# Shaping a nanobody against a type II secretion system chaperone

The helical surface of this type II secretion system chaperone protein poses a problem of mixed chemistry: leucines and tyrosines lie among charged side chains, many of them arginines. A binder must cover the greasy patches without cutting polar groups off from water or from a partner. All structures and binding effects described here are computed, and none is measured.

Target sequence: MTQIYDASPKELAAMAQRYLRDGILSRATYCYERLMYLGCLRRTGYLRLALVYTKQGKDNAAERVLNRYRAIYKY

Starting nanobody (VHH): QVQLQESGGGLVQAGGSLRLSCAASGHISSSYAIGWFRQAPGKEREFVGAIRWSDGSTSYADSVKDRFTISRDNAKNTVYLEMNNLKPEDTAVYYCAAGFGLSPDIPSEDLIMYWGQGTQVTVSS

Structure prediction before any mutation:
């Protein structure tokens, strides 16, 4: 199993989706936030991060990510 | 939490019209889209159309684009699906859904936060 801190952007994206599917929300959050920091978070990744925040009850964080998504993709 | 309740389903003759309602209980964030999926017997559930809560923009699956219209009433937290020129192939259980990125180019059910119970629409020839 690849360590989160050593993972490439491709590995982080795959891990994020697996953690989200498995309900391990804190690790999914880390992976998506890391991807966003690296400039490697893709269009659906922003929506999935917002979903993860919403499942955690972090509505303000979800809104901030969705605002960033809308600014990038004009939605 | 948000609860979605569909109504307005029923039996209708081909060529007829029907209006479905989806009442949302609770706060609808401007970040949600609310829309409709449908599932015919033995088929996978498919996207029908959605309205983005922030600006009211609508999107539709190609199979219904010129026949179905989605609108909303913000005061009632309600979304409507107006179905015109109905065909037997429109027969399905119609589900209201709320989530992020409900559109033909992002038709992923894994972005849905809330589903309604479904309402049956049957179109007889």

Residues are numbered sequentially along each chain, not by an antibody scheme. Mutations are always in the nanobody, whose binding loops are CDR1, CDR2 and CDR3. Each variant is compared with the reference, the best design so far.

## 1. L111Y

L111 lies in CDR3 and has no assignable contacts, because the starting nanobody cannot be placed reliably on the target. The tyrosine variant is a poorer predicted binder. Its placement is also uncertain, so contacts offer no explanation.

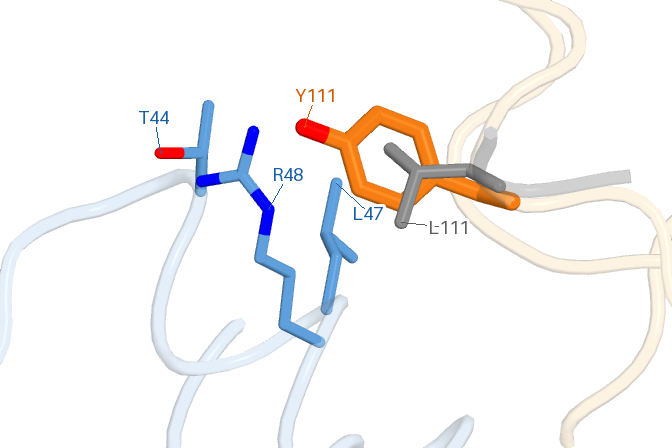
L111Y, with the old side chain in gray, the new one in orange, and target T44, L47 and R48 in blue. Here and below, any dashes link polar atoms that lie close in one sampled model; the text goes by what most predictions agree on, which may be fewer bonds.

## 2. G101L

Leucine replaces CDR3 residue G101, which likewise has no defined partners. The mutation is predicted to be neutral. Adding hydrophobic bulk leaves the binding mode unresolved.

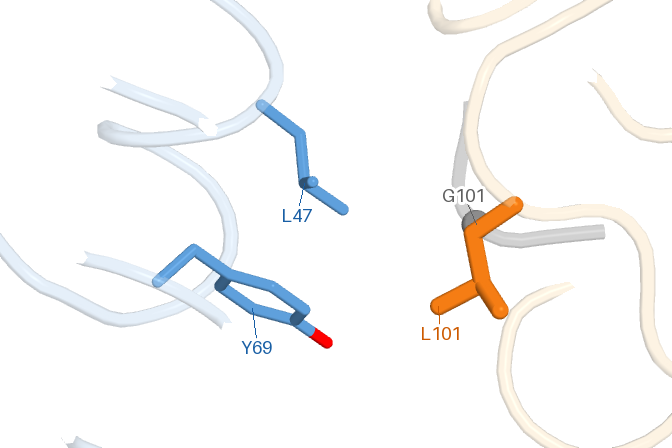
G101L beside target L47 and Y69.

## 3. G101H

The same glycine now becomes histidine. This is a large predicted gain, and the variant becomes the reference. The nanobody takes up a defined position, with H101 resting against target L47, Y69 and Y75 and hydrogen bonding to Y69. Since leucine brings no such benefit, the site probably suits a flat ring that combines packing with a polar contact.

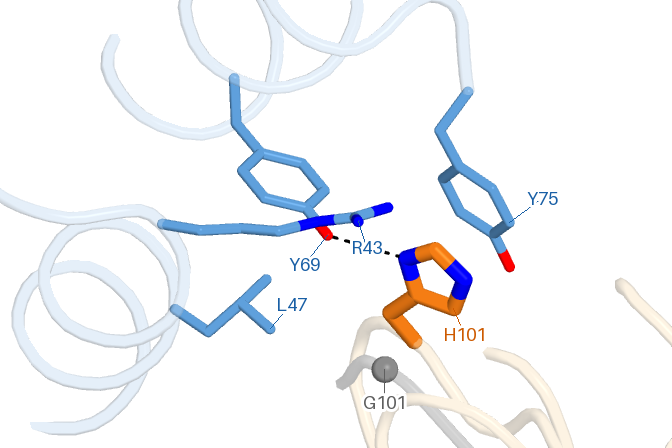
G101H among target R43, L47, Y69 and Y75.

## 4. P107S

P107, in CDR3, makes no lasting contact with the target. Serine here is computed to be favorable and is carried forward. It has no regular partner either, and binder I106 loses its packing against target L47. The contacts do not explain the gain, though removing proline's backbone constraint may let the loop settle more easily.

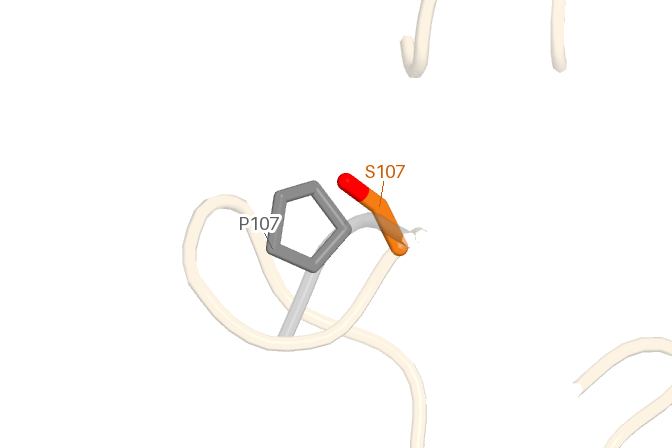
P107S, with no target residue near enough to draw.

## 5. H101K

Lysine replaces the histidine that sits against target L47, Y69 and Y75. The variant is expected to be a much weaker binder. K101 only grazes those residues and lacks the bond to Y69. Binder F100 gains contact with target T54, but binder R52 loses its hydrogen bond to the target's Y75 backbone, and binder M113 leaves target K55. A flexible cation seems a poor substitute for the ring.

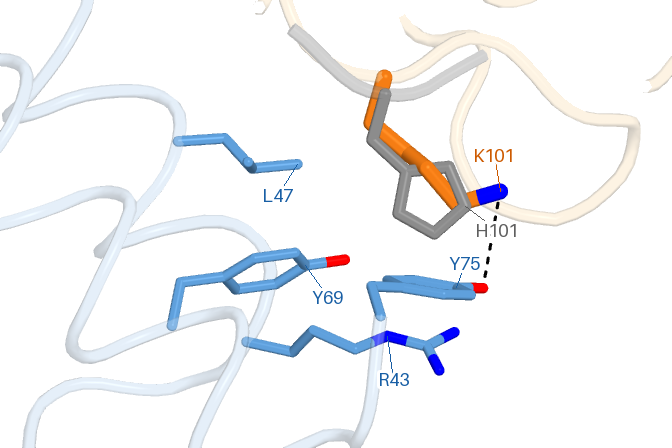
H101K with target R43, L47, Y69 and Y75.

## 6. M113Q

M113 in CDR3 lies across target L51, T54 and K55. Changing it to glutamine is predicted to be deleterious. Q113 keeps only the L51 contact, suggesting that a polar amide covers this patch less well than a nonpolar chain of similar length.

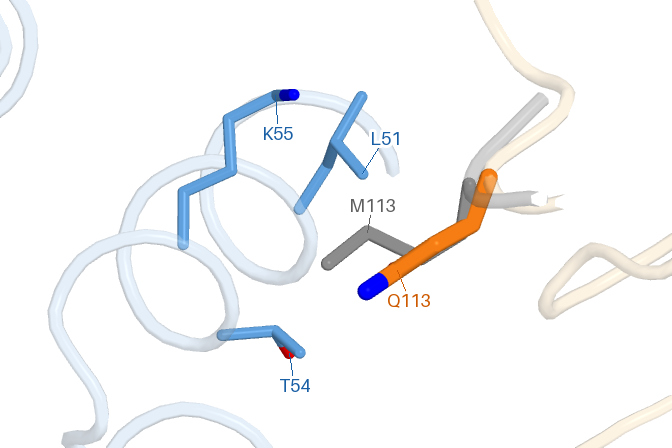
M113Q beside target L51, T54 and K55.

## 7. R52Y

R52 in CDR2 packs against target Y75 and hydrogen bonds to its backbone, while sitting near the like charge of target R70. Tyrosine brings a large predicted loss. Y52 keeps the packing but not the hydrogen bond, and binder M113 trades packing on target K55 for a backbone hydrogen bond. The arginine's bond apparently matters more than any repulsion from R70.

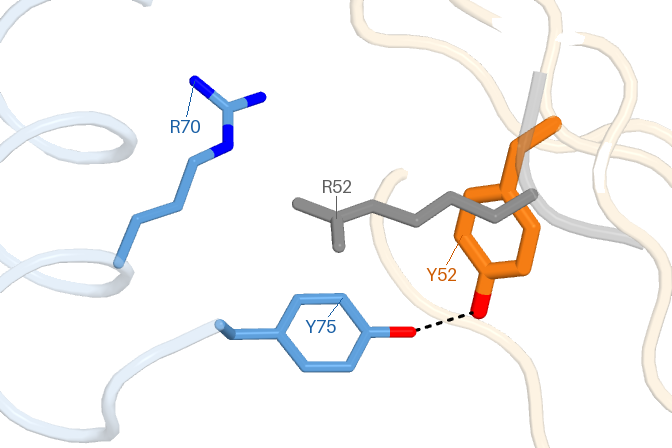
R52Y with target R70 and Y75.

## 8. S54R/G99A/F100Y/M113L

Neither S54 in CDR2 nor G99 in CDR3 has a steady partner. F100 touches target A50 and L66, and M113 touches target L51, T54 and K55. The variant is a better predicted binder, and all four mutations enter the reference.

Y100 keeps the ring's packing and adds a hydrogen bond to target T54, while L113 covers target L51 and T54. A99 stays out of steady contact, R54 approaches the like-charged target R70, and binder S31 loses a hydrogen bond to R70. The new hydroxyl is a plausible contributor, but no mutation can be singled out here.

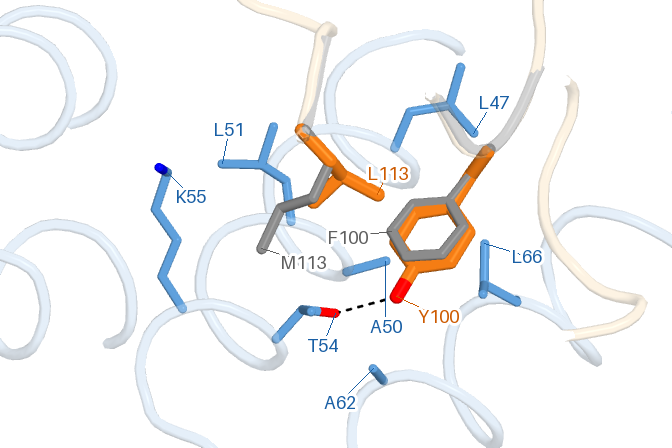
F100Y and M113L with target A50, L51, T54, K55 and L66.

## 9. S31R/D110Y/L111I/L113T

S31 in CDR1 hydrogen bonds to target E63. In CDR3, D110 forms a salt bridge with target R48, L111 rests on target L47 and R48, and L113 covers target L51 and T54. The combination is computed to be strongly unfavorable. No reliable binding mode remains, perhaps because the salt bridge and some nonpolar surface disappear together.

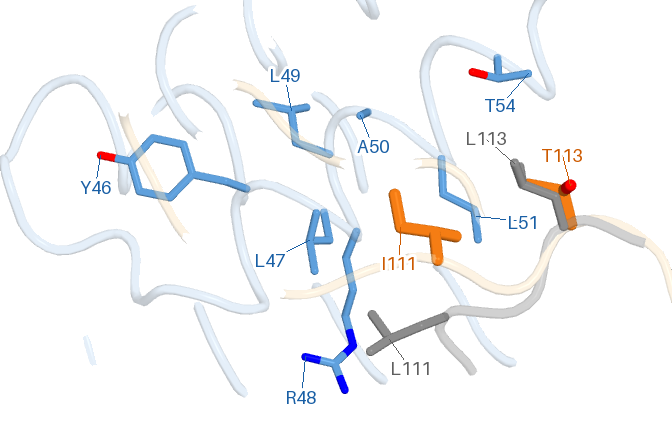
L111I and L113T overlaid on the reference pose, near target L47, R48, L51 and T54.

## 10. S31R/R52N/S57R/L113E

S31 bonds to target E63, R52 to the target's Y75 backbone, and L113 lies on target L51 and T54. S57 in CDR2 has no consistent partner. This variant is a far poorer predicted binder and cannot be placed with confidence. Losing R52 and putting a charge at 113 are likely causes, given the single mutations at those positions.

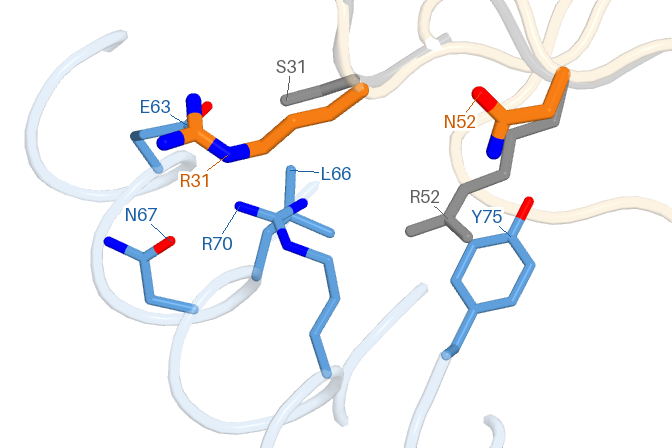
S31R and R52N overlaid on the reference pose, near target E63, R70 and Y75.

## 11. R54S

Binder R54, close to target R70, returns to serine. Predicted binding is essentially unchanged, and the reference keeps R54. S54 makes no lasting contact, and binder L111 loses its packing on target L47. The gain in variant 8 therefore probably comes from among its other three mutations.

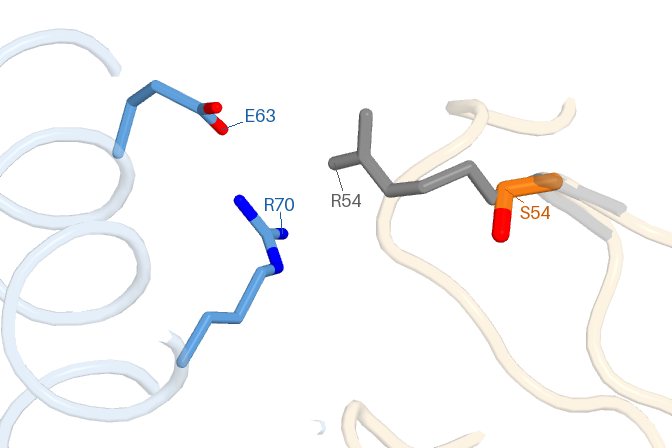
R54S near target E63 and R70.

## 12. H101S/I106P/D110E/L113A

All four positions lie in CDR3. H101 engages target L47, Y69 and Y75, I106 leans on target R43, D110 pairs with target R48, and L113 covers target L51 and T54. The result is a large predicted loss, with no dependable placement. Shrinking both 101 and 113 may remove too much packing, although the four effects cannot be separated.

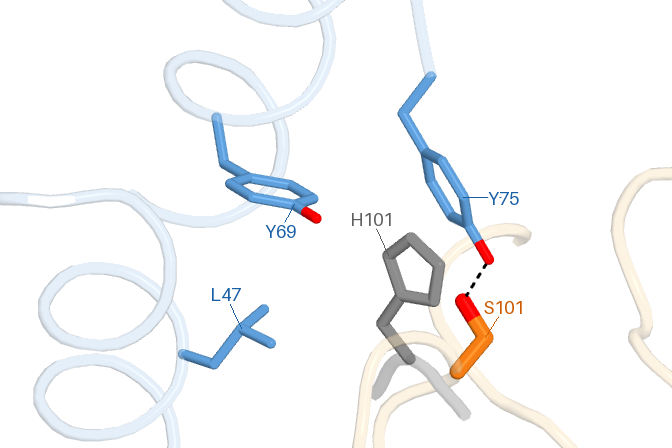
H101S with target L47, Y69 and Y75.

## 13. Y100F/H101E/D105E/I106Y

Y100 and H101 hydrogen bond to target T54 and Y69, respectively. I106 touches target R43, while its CDR3 neighbor D105 has no steady partner. Together the mutations are predicted to be highly deleterious.

Yet E101 keeps the histidine's contacts and adds a salt bridge to target R43, and Y106 touches target R43 and T44. E105 remains unengaged. F100 still packs but cannot bond to target T54, and binder R52 loses its bond to target Y75. Those losses, and perhaps the cost of partly burying a carboxylate, may outweigh the new contacts.

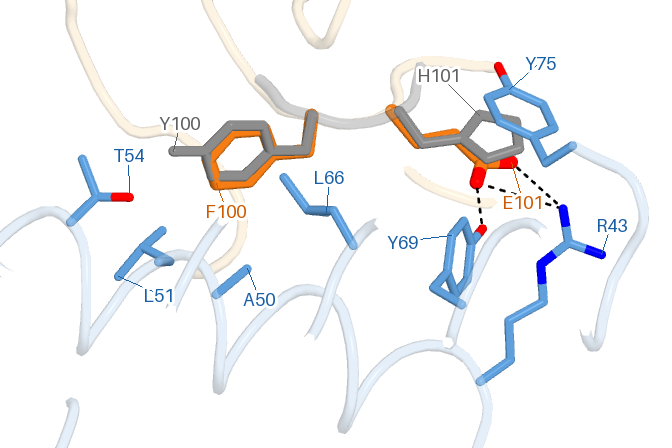
Y100F and H101E with target R43, A50, T54, L66, Y69 and Y75.

## 14. L111I

L111, against target L47 and R48, becomes its isomer isoleucine. The change is predicted to be neutral and is not kept. I111 retains L47, while binder D110 picks up packing against R48, possibly compensating. This mutation alone is thus unlikely to explain variant 9.

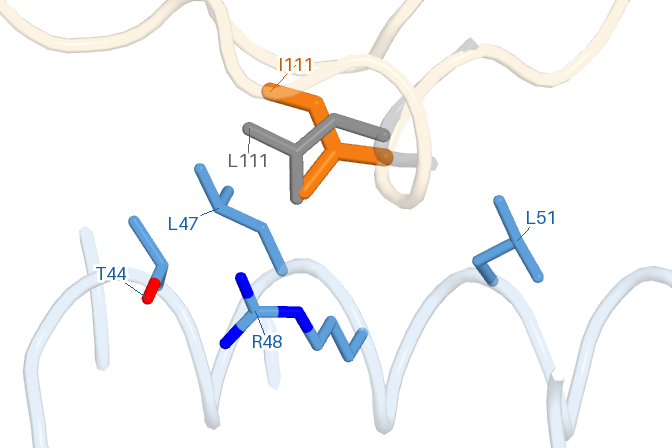
L111I beside target T44, L47, R48 and L51.

## 15. A33I/Y100I/S108E/I112M

Y100 packs against target A50 and L66 and bonds to target T54. A33 in CDR1, and S108 and I112 in CDR3, only brush target Y75, R48 and L51, respectively. The variant is expected to be a much weaker binder, and its position on the target becomes uncertain. Losing the tyrosine is one possible cause, and crowding at position 33 is another.

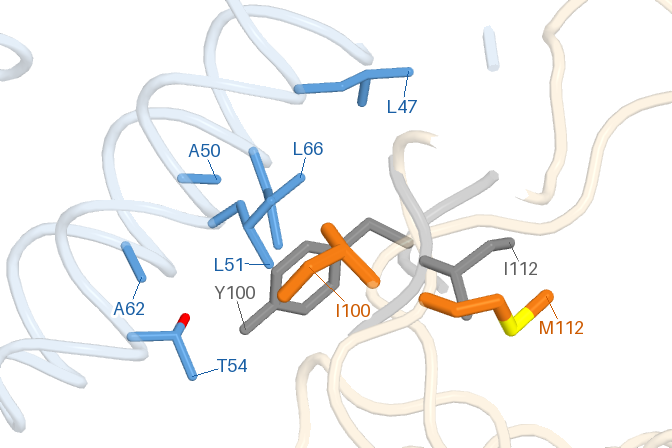
Y100I and I112M with target A50, L51, T54 and L66.

## 16. I112R

I112, in glancing contact with target L51, now changes alone to arginine. This is computed to be strongly unfavorable. R112 finds no steady partner, and binder I106 loses its packing on target R43. Direct contacts explain little of so large an effect, so isoleucine may instead support the shape of CDR3.

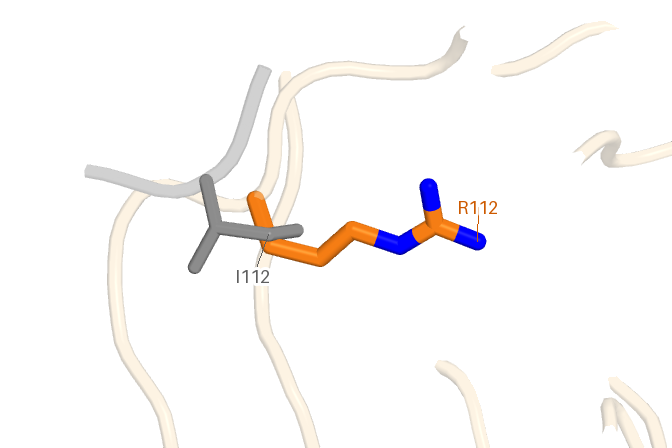
I112R, with no target residue near enough to draw.

## The final design and what the target favors

Variant 8 is the best design overall, carrying S54R/G99A/F100Y/H101 in place of the original residues, the last from G101H, along with P107S/M113L. It is a far better predicted binder than the starting nanobody and has a confidently modelled interface.

Final sequence: QVQLQESGGGLVQAGGSLRLSCAASGHISSSYAIGWFRQAPGKEREFVGAIRWRDGSTSYADSVKDRFTISRDNAKNTVYLEMNNLKPEDTAVYYCAAAYHLSPDISSEDLILYWGQGTQVTVSS

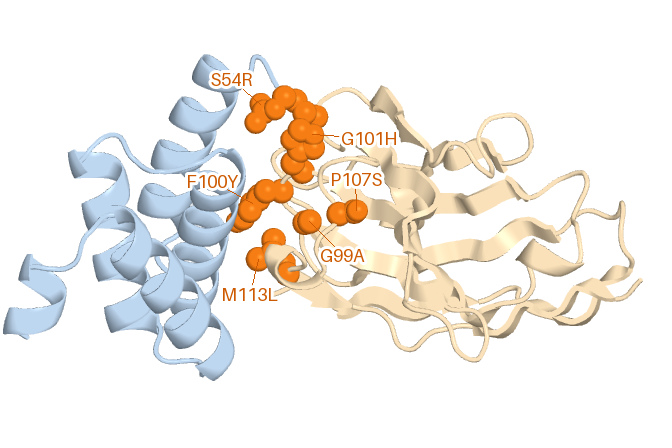
The final complex, with the target in pale blue, the binder in pale orange and side chains that differ from the start as orange spheres.

The predictions favor an interface carried mainly by CDR3. The clearest preference is for histidine at 101, packing against target L47 and Y75 and bonding to Y69. Beside it, tyrosine at 100 covers target A50 and L66 and bonds to T54, though its separate contribution is untested. Position 113 suits a nonpolar chain over target L51 and T54, and 111 accepts leucine or isoleucine against target L47.

Outside CDR3, the predictions favor arginine at 52, bonded to the target's Y75 backbone despite a nearby positive charge. Binder S31, I106 and D110 add contacts with target E63, R43 and R48, respectively, but none is mutated alone. Away from the main contacts, serine is preferred to proline at 107, and either arginine or serine serves at 54.

The predictions argue against lysine at 101, tyrosine at 52, a polar side chain at 113 and arginine at 112. They also caution against trading established hydrogen bonds for an attractive new salt bridge, or assuming that a residue with little target contact is free to change.